Researcher: The target is a bacterial SCP orthologue domain-containing protein from Actinomycetes.

Target sequence: MARRRIDPGEGELALAAWQRGEATPAQVRTAVRYGLQTLADRAPGTSVEVRVPPAGVVQVIEGPRHTRGTPPNVVETNPDTFLALATGQTSWPDAVGSGAVTASGSRANLTGWLPLWP

Starting antibody Fv, numbered sequentially along each chain: VH: QVQLVQSGAEVKKPGASVKVSCKASGTTSLNVNIHWVRQAPGQGLEWMGYIDPWDGKPKYNEKFKGKATMTSDTSASTAYMELSSLRSDDTAVYYCARFLFKGRSLRYWGQGTTVTVSS VL: DIVMTQSPSTLSASVGDRVTITCKASQSISIYVAWYQQKPGKAPKLLISDASTLASGVPSRFSGSGSGTEFTLTISSLQPDDFATYFCQQFRNNVVTFGQGTKLEIK

The predicted pose of the binder on its target:
Amino acid sequence: MARRRIDPGEGELALAAWQRGEATPAQVRTAVRYGLQTLADRAPGTSVEVRVPPAGVVQVIEGPRHTRGTPPNVVETNPDTFLALATGQTSWPDAVGSGAVTASGSRANLTGWLPLWP
Amino acid sequence: QVQLVQSGAEVKKPGASVKVSCKASGTTSLNVNIHWVRQAPGQGLEWMGYIDPWDGKPKYNEKFKGKATMTSDTSASTAYMELSSLRSDDTAVYYCARFLFKGRSLRYWGQGTTVTVSS
Amino acid sequence: DIVMTQSPSTLSASVGDRVTITCKASQSISIYVAWYQQKPGKAPKLLISDASTLASGVPSRFSGSGSGTEFTLTISSLQPDDFATYFCQQFRNNVVTFGQGTKLEIK
């Protein structure tokens, strides 16, 4: 299941629109996919699955290969929370503590790679 | 430019329910958390909770659990807040507002909906 | 839950005065404070976010400061348009809490 890479210009425009509260739903999805792409580029691997429905999912972070079925480490969140984490508008402890992020597994911690864009 | 337009004033009897709408207009749609804030006559602002339009999950202030129900309809770009089993102390202005993580604040507010509960 | 306590509850002042409104959090909230102005019959208007960042279109006579548990809103030279009620707001863990408000009245 191949994903088109997000053009950085398009991604940055969508992100700016989201920060202003002016993004369309399509722009929010674009910004999320751009962030997931950026995260995967910086932390390549298959040990952690990061899910941001309905916008996308990526595998990230080097470590043990995932087994048949689902990987043992999963991060799930919504688009608004993901973008807040990626832009440093919220922190990993706050997002997990509030329940906005669900992290399953001992390796499901993105603190070392967030924010993506200070 | 983002605008939030709320439904009109309501007068209700005790025991009834009311559903307030909050429509996002302009070039955007319902794409961020919509928060609801209450202000009783002569009182301050009281946070009630929010609805996340992406997953449909609300978060409530504990005080309003069981009283308020927050929902959204993304196809209509509208958030809703329903109050059940109305009492006279539910008389207030109810605001919706868009929360922006940039600034951690309620940047855009609806005009408010006055709900009056009287016998 | 985090409690936000504003002081004073009412403030009387004259045009041209420097006024300061204080907000105290029951526990540390870093810089995660916003300030709002509200006039009778109107929705609140955002003045300041993240303790000290002015919102777009807000006059430079408004300023904010503080971190941790104590925060201030300052109006350096009060204008007639500034007589209103002011609220602080915290945001941590997806919870919003307002202070009880400060009514700024003309002397």

All structures and binding effects here come from calculation rather than experiment.

The first candidate is heavy-chain F101S. What does the phenylalanine touch, and how does serine fare?

Modeller: Phe101, in CDR-H3, rests against target Trp18, Asp80, Ala84 and Gln89. The replacement is a large predicted loss, so the starting design remains the running best. The variant cannot be placed reliably on the target. Serine is probably too small and polar to cover the surface that the ring covers.

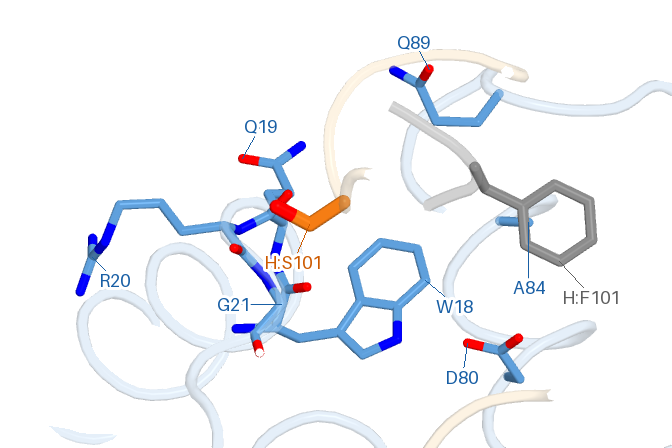
Heavy-chain F101S is overlaid on the earlier design's pose near target Trp18, Asp80, Ala84 and Gln89, with the old side chain gray, the new one orange and target residues blue. The close-ups each come from a single predicted structure, whose polar contacts are dashed; some don't hold up in repeat predictions, and the text doesn't count them.

Researcher: What about heavy-chain D52Q, in CDR-H2?

Modeller: Asp52 lies against target Asn78 and hydrogen-bonds to it. Glutamine is strongly disfavored by the calculation, and no dependable binding arrangement emerges. It can also form hydrogen bonds, but its extra length and missing charge may spoil the fit to that asparagine.

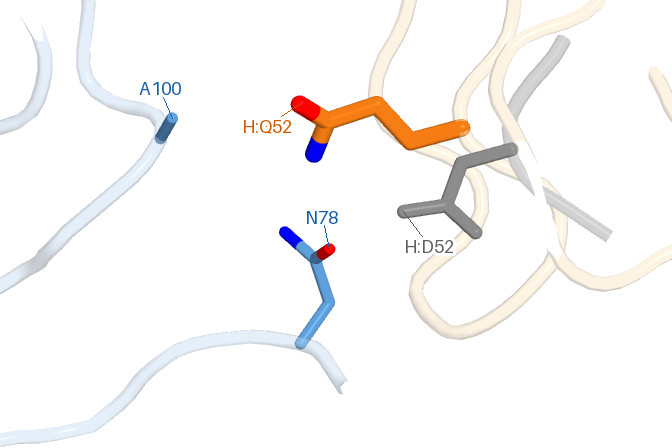
Heavy-chain D52Q is shown with target Asn78 and Ala100.

Researcher: How does light-chain N94T do?

Modeller: Asn94, in CDR-L3, contacts target Ser98. Threonine is predicted to impair binding, so it is set aside. Its contacts are uncertain, but a side chain that branches next to the backbone may crowd this spot or restrict the loop's shape.

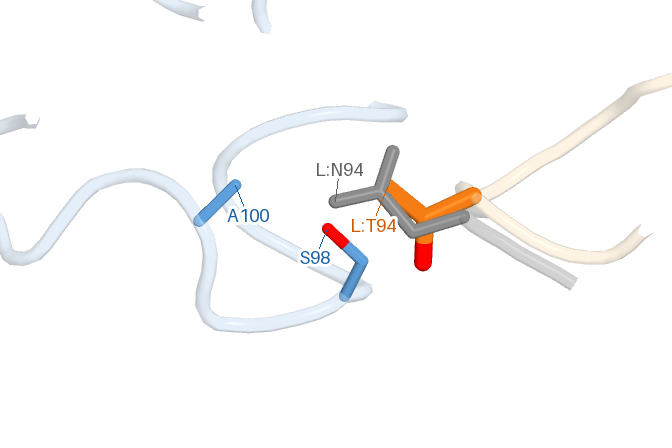
Light-chain N94T appears beside target Ser98 and Ala100.

Researcher: And light-chain N94G, at the same position?

Modeller: This removes the side chain that meets target Ser98. It is a predicted gain and becomes the running best. Gly94 only grazes Ser98, and heavy-chain Trp54 loses its contact with target Arg29, so the contacts do not explain the gain. The loop may prefer a backbone conformation that is easy for glycine, tolerable for asparagine and awkward for threonine.

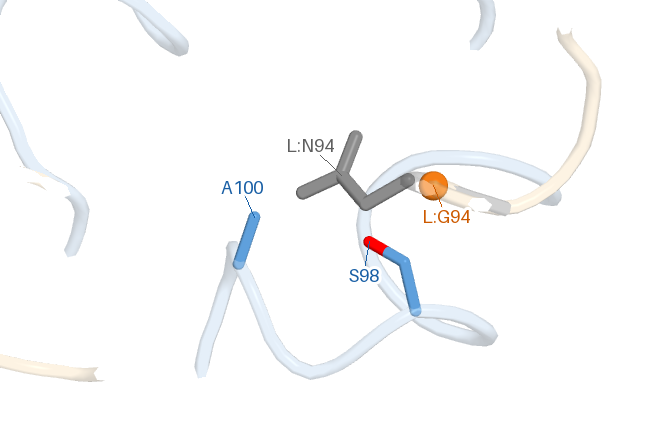
Light-chain N94G appears beside target Ser98 and Ala100.

Researcher: With that glycine carried forward, what does heavy-chain N31T do?

Modeller: Asn31, in CDR-H1, hydrogen-bonds to the backbone of target Ala23 and touches Val28. The replacement is computed to be favorable and joins the running best. Thr31 keeps both interactions and adds contact with target Pro25. Threonine probably suits this patch because it offers a hydroxyl to the backbone and a methyl group to the nonpolar neighbours.

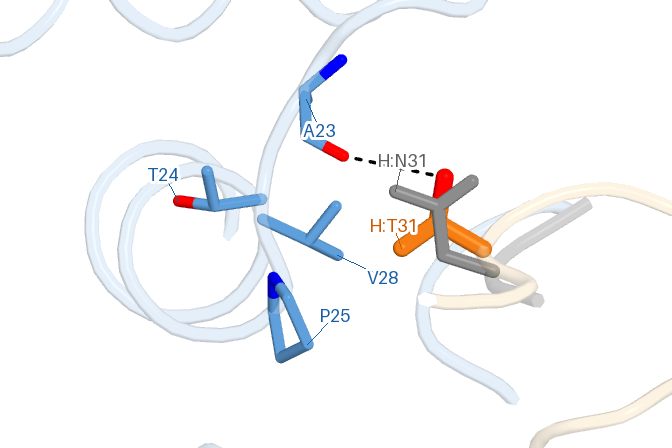
Heavy-chain N31T is shown with target Ala23, Thr24, Pro25 and Val28.

Researcher: What happens with heavy-chain K102L?

Modeller: In the running best, Lys102 of CDR-H3 lies against target Gln19 and Gln89. Leucine is predicted to impair binding severely and is not kept. The modelled complex is too uncertain to show new contacts. A flexible, charged side chain may suit these polar glutamines better than a branched hydrocarbon does.

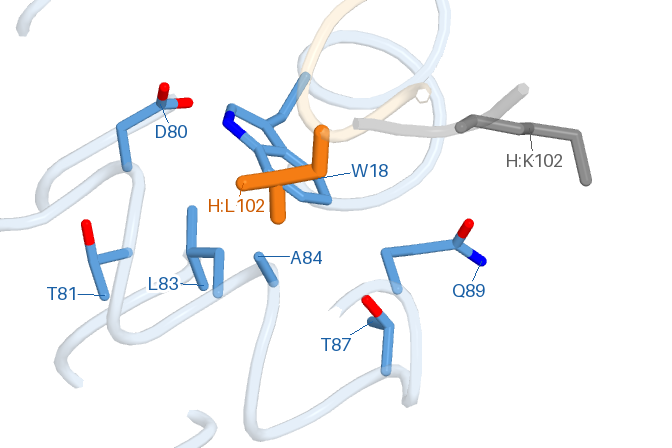
Heavy-chain K102L is overlaid on the earlier design's pose, with target residues including Trp18, Asp80, Ala84 and Gln89.

Researcher: The next candidate is heavy-chain N33P/R104Y. Where do those residues sit?

Modeller: Asn33, in CDR-H1, just brushes target Asp80. Arg104, in CDR-H3, hydrogen-bonds to the backbone of target Gly88 and Gln89 and leans on Gln89. The pair is a large predicted loss, with no trustworthy placement, and both are dropped. Proline could distort the backbone, and tyrosine cannot reproduce arginine's array of hydrogen-bond donors, but neither replacement can be singled out.

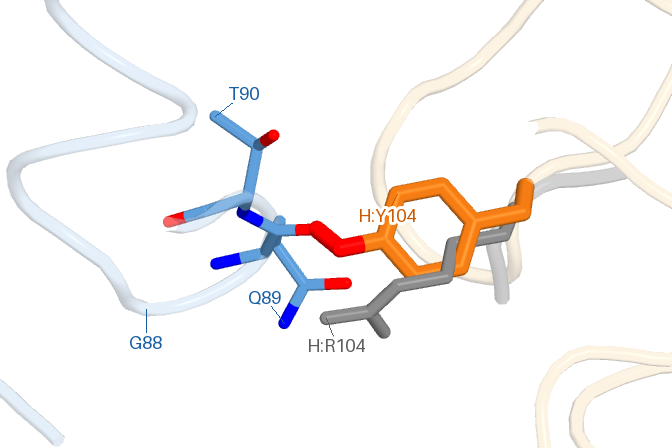
Heavy-chain R104Y is shown with target Gly88, Gln89 and Thr90.

Researcher: How about heavy-chain L100S?

Modeller: Leu100, in CDR-H3, touches target Arg20 in the running best. The calculation strongly disfavors serine and leaves the antibody's position unresolved. Leucine stays. Its nonpolar bulk may both cover this stretch of the target and support the loop that presents heavy-chain Phe101.

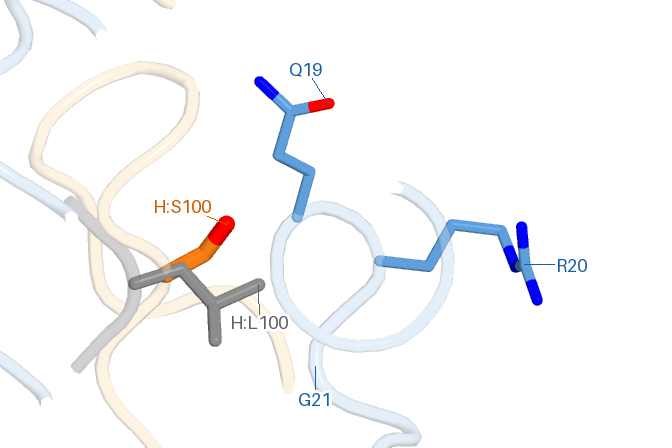
Heavy-chain L100S appears near target Gln19, Arg20 and Gly21.

Researcher: What does heavy-chain S29F give?

Modeller: Ser29, in CDR-H1, sits against target Pro25. Phenylalanine is computed to be highly unfavorable, so serine remains. No reliable contacts can be assigned. Aromatic rings often stack well on proline, but there may be too little room for one here.

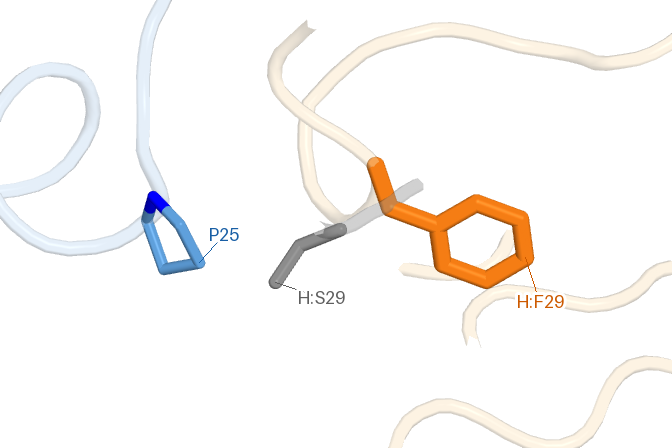
Heavy-chain S29F is overlaid on the earlier design's pose beside target Pro25.

Researcher: And heavy-chain D55P, in CDR-H2?

Modeller: Asp55 hydrogen-bonds to target Asn78 in the running best. Proline brings a large predicted loss and is discarded. It makes no consistent contact with the target. Elsewhere in the heavy chain, Thr31 loses its bond to target Ala23, Trp54 its contact with target Val28, and Arg104 its packing against target Gln89. That spread suggests that proline reshapes the loop and shifts how the antibody sits.

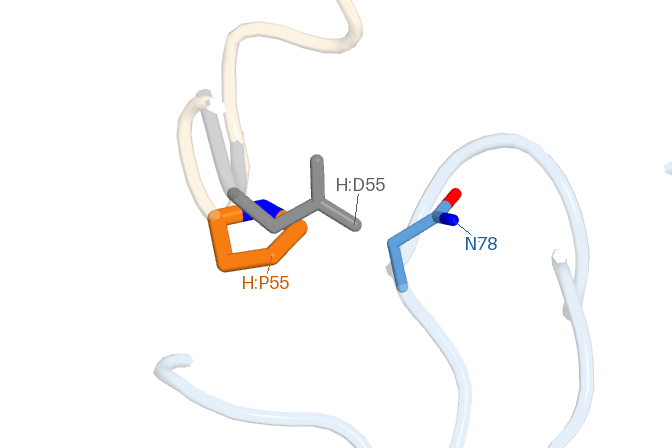
Heavy-chain D55P is shown with target Asn78.

Researcher: What does heavy-chain N33F do on its own?

Modeller: Asn33 has only its glancing contact with target Asp80. Phenylalanine is strongly disfavored by the calculation, with no well-defined complex, and asparagine stays. So light a contact hardly explains the result. The position may be too confined for a ring, or may need a polar group near the target's aspartate.

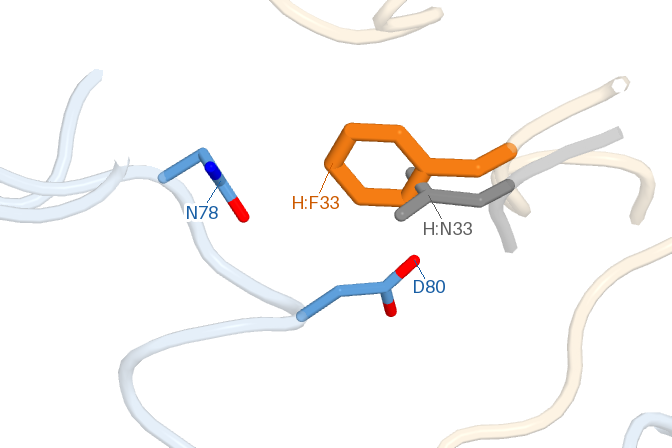
Heavy-chain N33F appears near target Asn78 and Asp80.

Researcher: How does heavy-chain F101W compare with the running best?

Modeller: There, Phe101 contacts target Trp18, Asp80, Ala84, Gln89 and Thr90. Tryptophan is a predicted loss and is not adopted. It still meets all those residues, now through a hydrogen bond in the case of Asp80, so the contacts offer no clear cause. The larger ring may fit less comfortably, and the new bond may not repay the cost of stripping water from the aspartate.

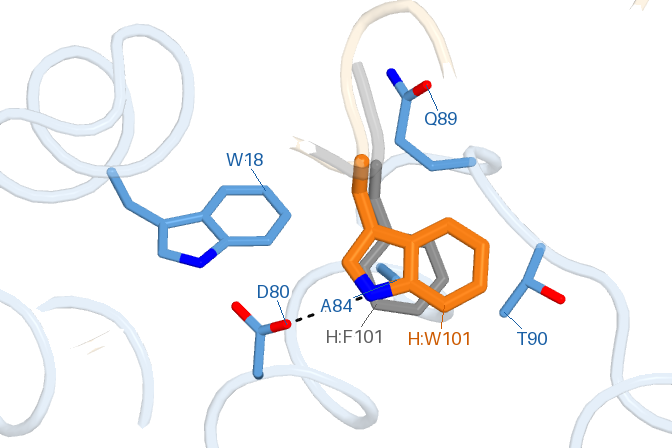
Heavy-chain F101W is shown with target Trp18, Asp80, Ala84, Gln89 and Thr90.

Researcher: What about light-chain R92S/N93Y, in CDR-L3?

Modeller: Arg92 forms a salt bridge with target Asp94, while Asn93 only skims target Pro93, Asp94 and Ser98. The pair is predicted to improve binding, and both enter the running best. Ser92 gives up the salt bridge and scarcely reaches Asp94. Tyr93 lies against target Asp94 and Gly97, and its backbone hydrogen-bonds to that aspartate. Heavy-chain Arg104 also loses its packing against target Gln89. The tyrosine's broad surface may outweigh these losses, though the credit belongs to the two replacements together.

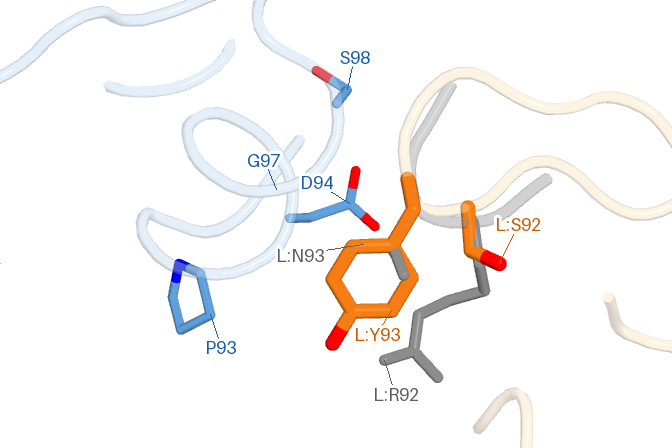
Light-chain R92S/N93Y is shown with target Pro93, Asp94, Gly97 and Ser98.

Researcher: On that background, how does heavy-chain L100V/Y108F fare?

Modeller: Leu100 now rests on target Gly21, and Tyr108, also in CDR-H3, lightly touches target Arg20 and Glu22. This candidate is computed to be unfavorable, leaving the running best unchanged. Val100 makes only marginal contact with target Gln19 and Gly21, as does Phe108 with target Arg20 and Gly21. Valine may be too short to pack as leucine does, but removing the tyrosine hydroxyl could also matter.

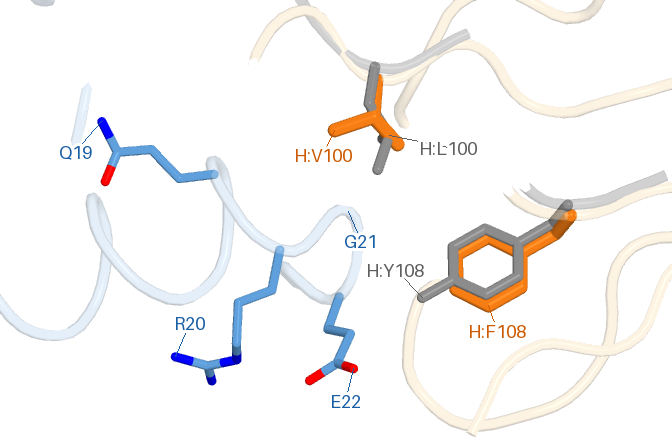
Heavy-chain L100V/Y108F appears beside target Gln19, Arg20, Gly21 and Glu22.

Researcher: What comes of heavy-chain K59T?

Modeller: Lys59, in CDR-H2, hydrogen-bonds to the backbone of target Ser98. Threonine is disfavored by the calculation, so lysine is retained. Thr59 has no lasting contact with the target, probably because it cannot span the distance.

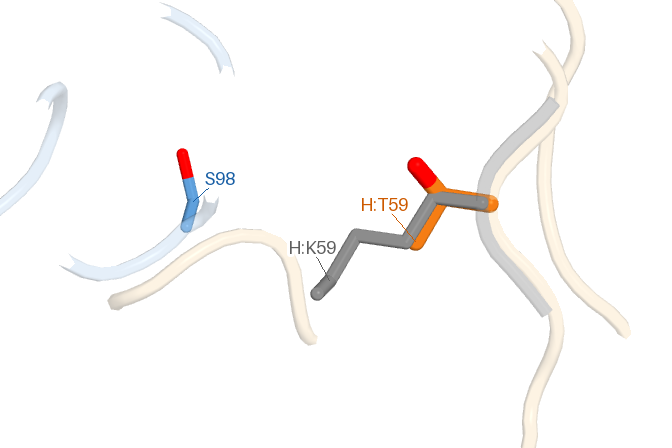
Heavy-chain K59T is shown with target Ser98.

Researcher: And heavy-chain F101H?

Modeller: In the running best, Phe101 nestles against target Trp18, Asp80, Ala84 and Thr90. Histidine is a large predicted loss and is left out. Its placement is unreliable. Taken with serine and tryptophan, this suggests that the site prefers a nonpolar ring of phenylalanine's size, and tolerates extra bulk better than a smaller, more polar side chain.

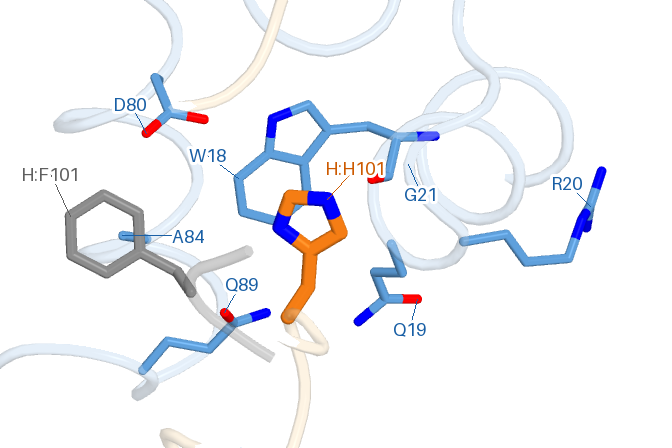
Heavy-chain F101H is shown with target residues including Trp18, Asp80, Ala84 and Gln89.

Researcher: Which design is best overall?

Modeller: The one carrying heavy-chain N31T and light-chain R92S/N93Y/N94G. It is a large predicted gain over the start, and its interface is modelled with confidence.

Final sequence: VH: QVQLVQSGAEVKKPGASVKVSCKASGTTSLTVNIHWVRQAPGQGLEWMGYIDPWDGKPKYNEKFKGKATMTSDTSASTAYMELSSLRSDDTAVYYCARFLFKGRSLRYWGQGTTVTVSS VL: DIVMTQSPSTLSASVGDRVTITCKASQSISIYVAWYQQKPGKAPKLLISDASTLASGVPSRFSGSGSGTEFTLTISSLQPDDFATYFCQQFSYGVVTFGQGTKLEIK

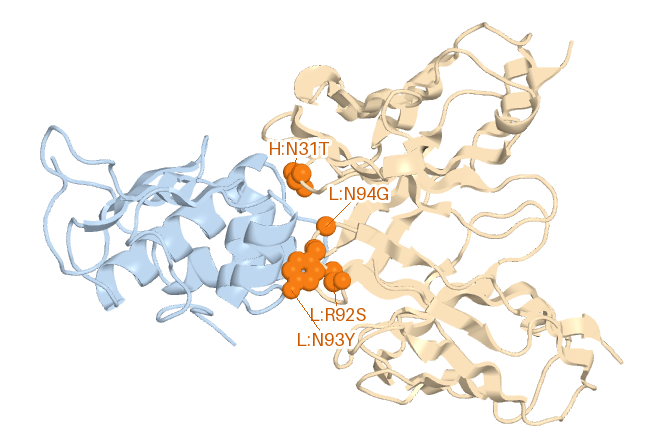
The whole final complex shows the target in pale blue and the antibody in pale orange, with side chains that differ from the start as orange spheres.

Researcher: What does this target want from a binder?

Modeller: In heavy-chain CDR-H3, the predictions favor Phe101 against target Trp18, Asp80, Ala84 and Thr90, flanked by nonpolar Leu100 and long, charged Lys102. Heavy-chain Arg98 and Arg104 hydrogen-bond to the target backbone at Gly21 and Gln89, and in the final design Arg104 also forms a salt bridge with target Asp94.

Around target Pro25 and Val28, they favor a small heavy-chain Ser29 and a Thr31 that combines packing with a hydrogen bond. Heavy-chain Trp54 covers this patch too, though no candidate varies it. The same chain does best with short, acidic Asp52 at target Asn78, and with Lys59 long enough to reach the backbone of target Ser98. In the light chain, the preference is for Ser92 and Tyr93 together, with the tyrosine against target Asp94 and Gly97, followed by a flexible glycine.

The predictions argue against shortening heavy-chain residues 59 or 100, swapping Phe101 for a polar or larger side chain, or placing phenylalanine at heavy-chain 29 or 33, proline at 55 or leucine at 102. They favor preserving the heavy-chain CDR-H2 and CDR-H3 contacts while refining the fit in CDR-H1 and CDR-L3.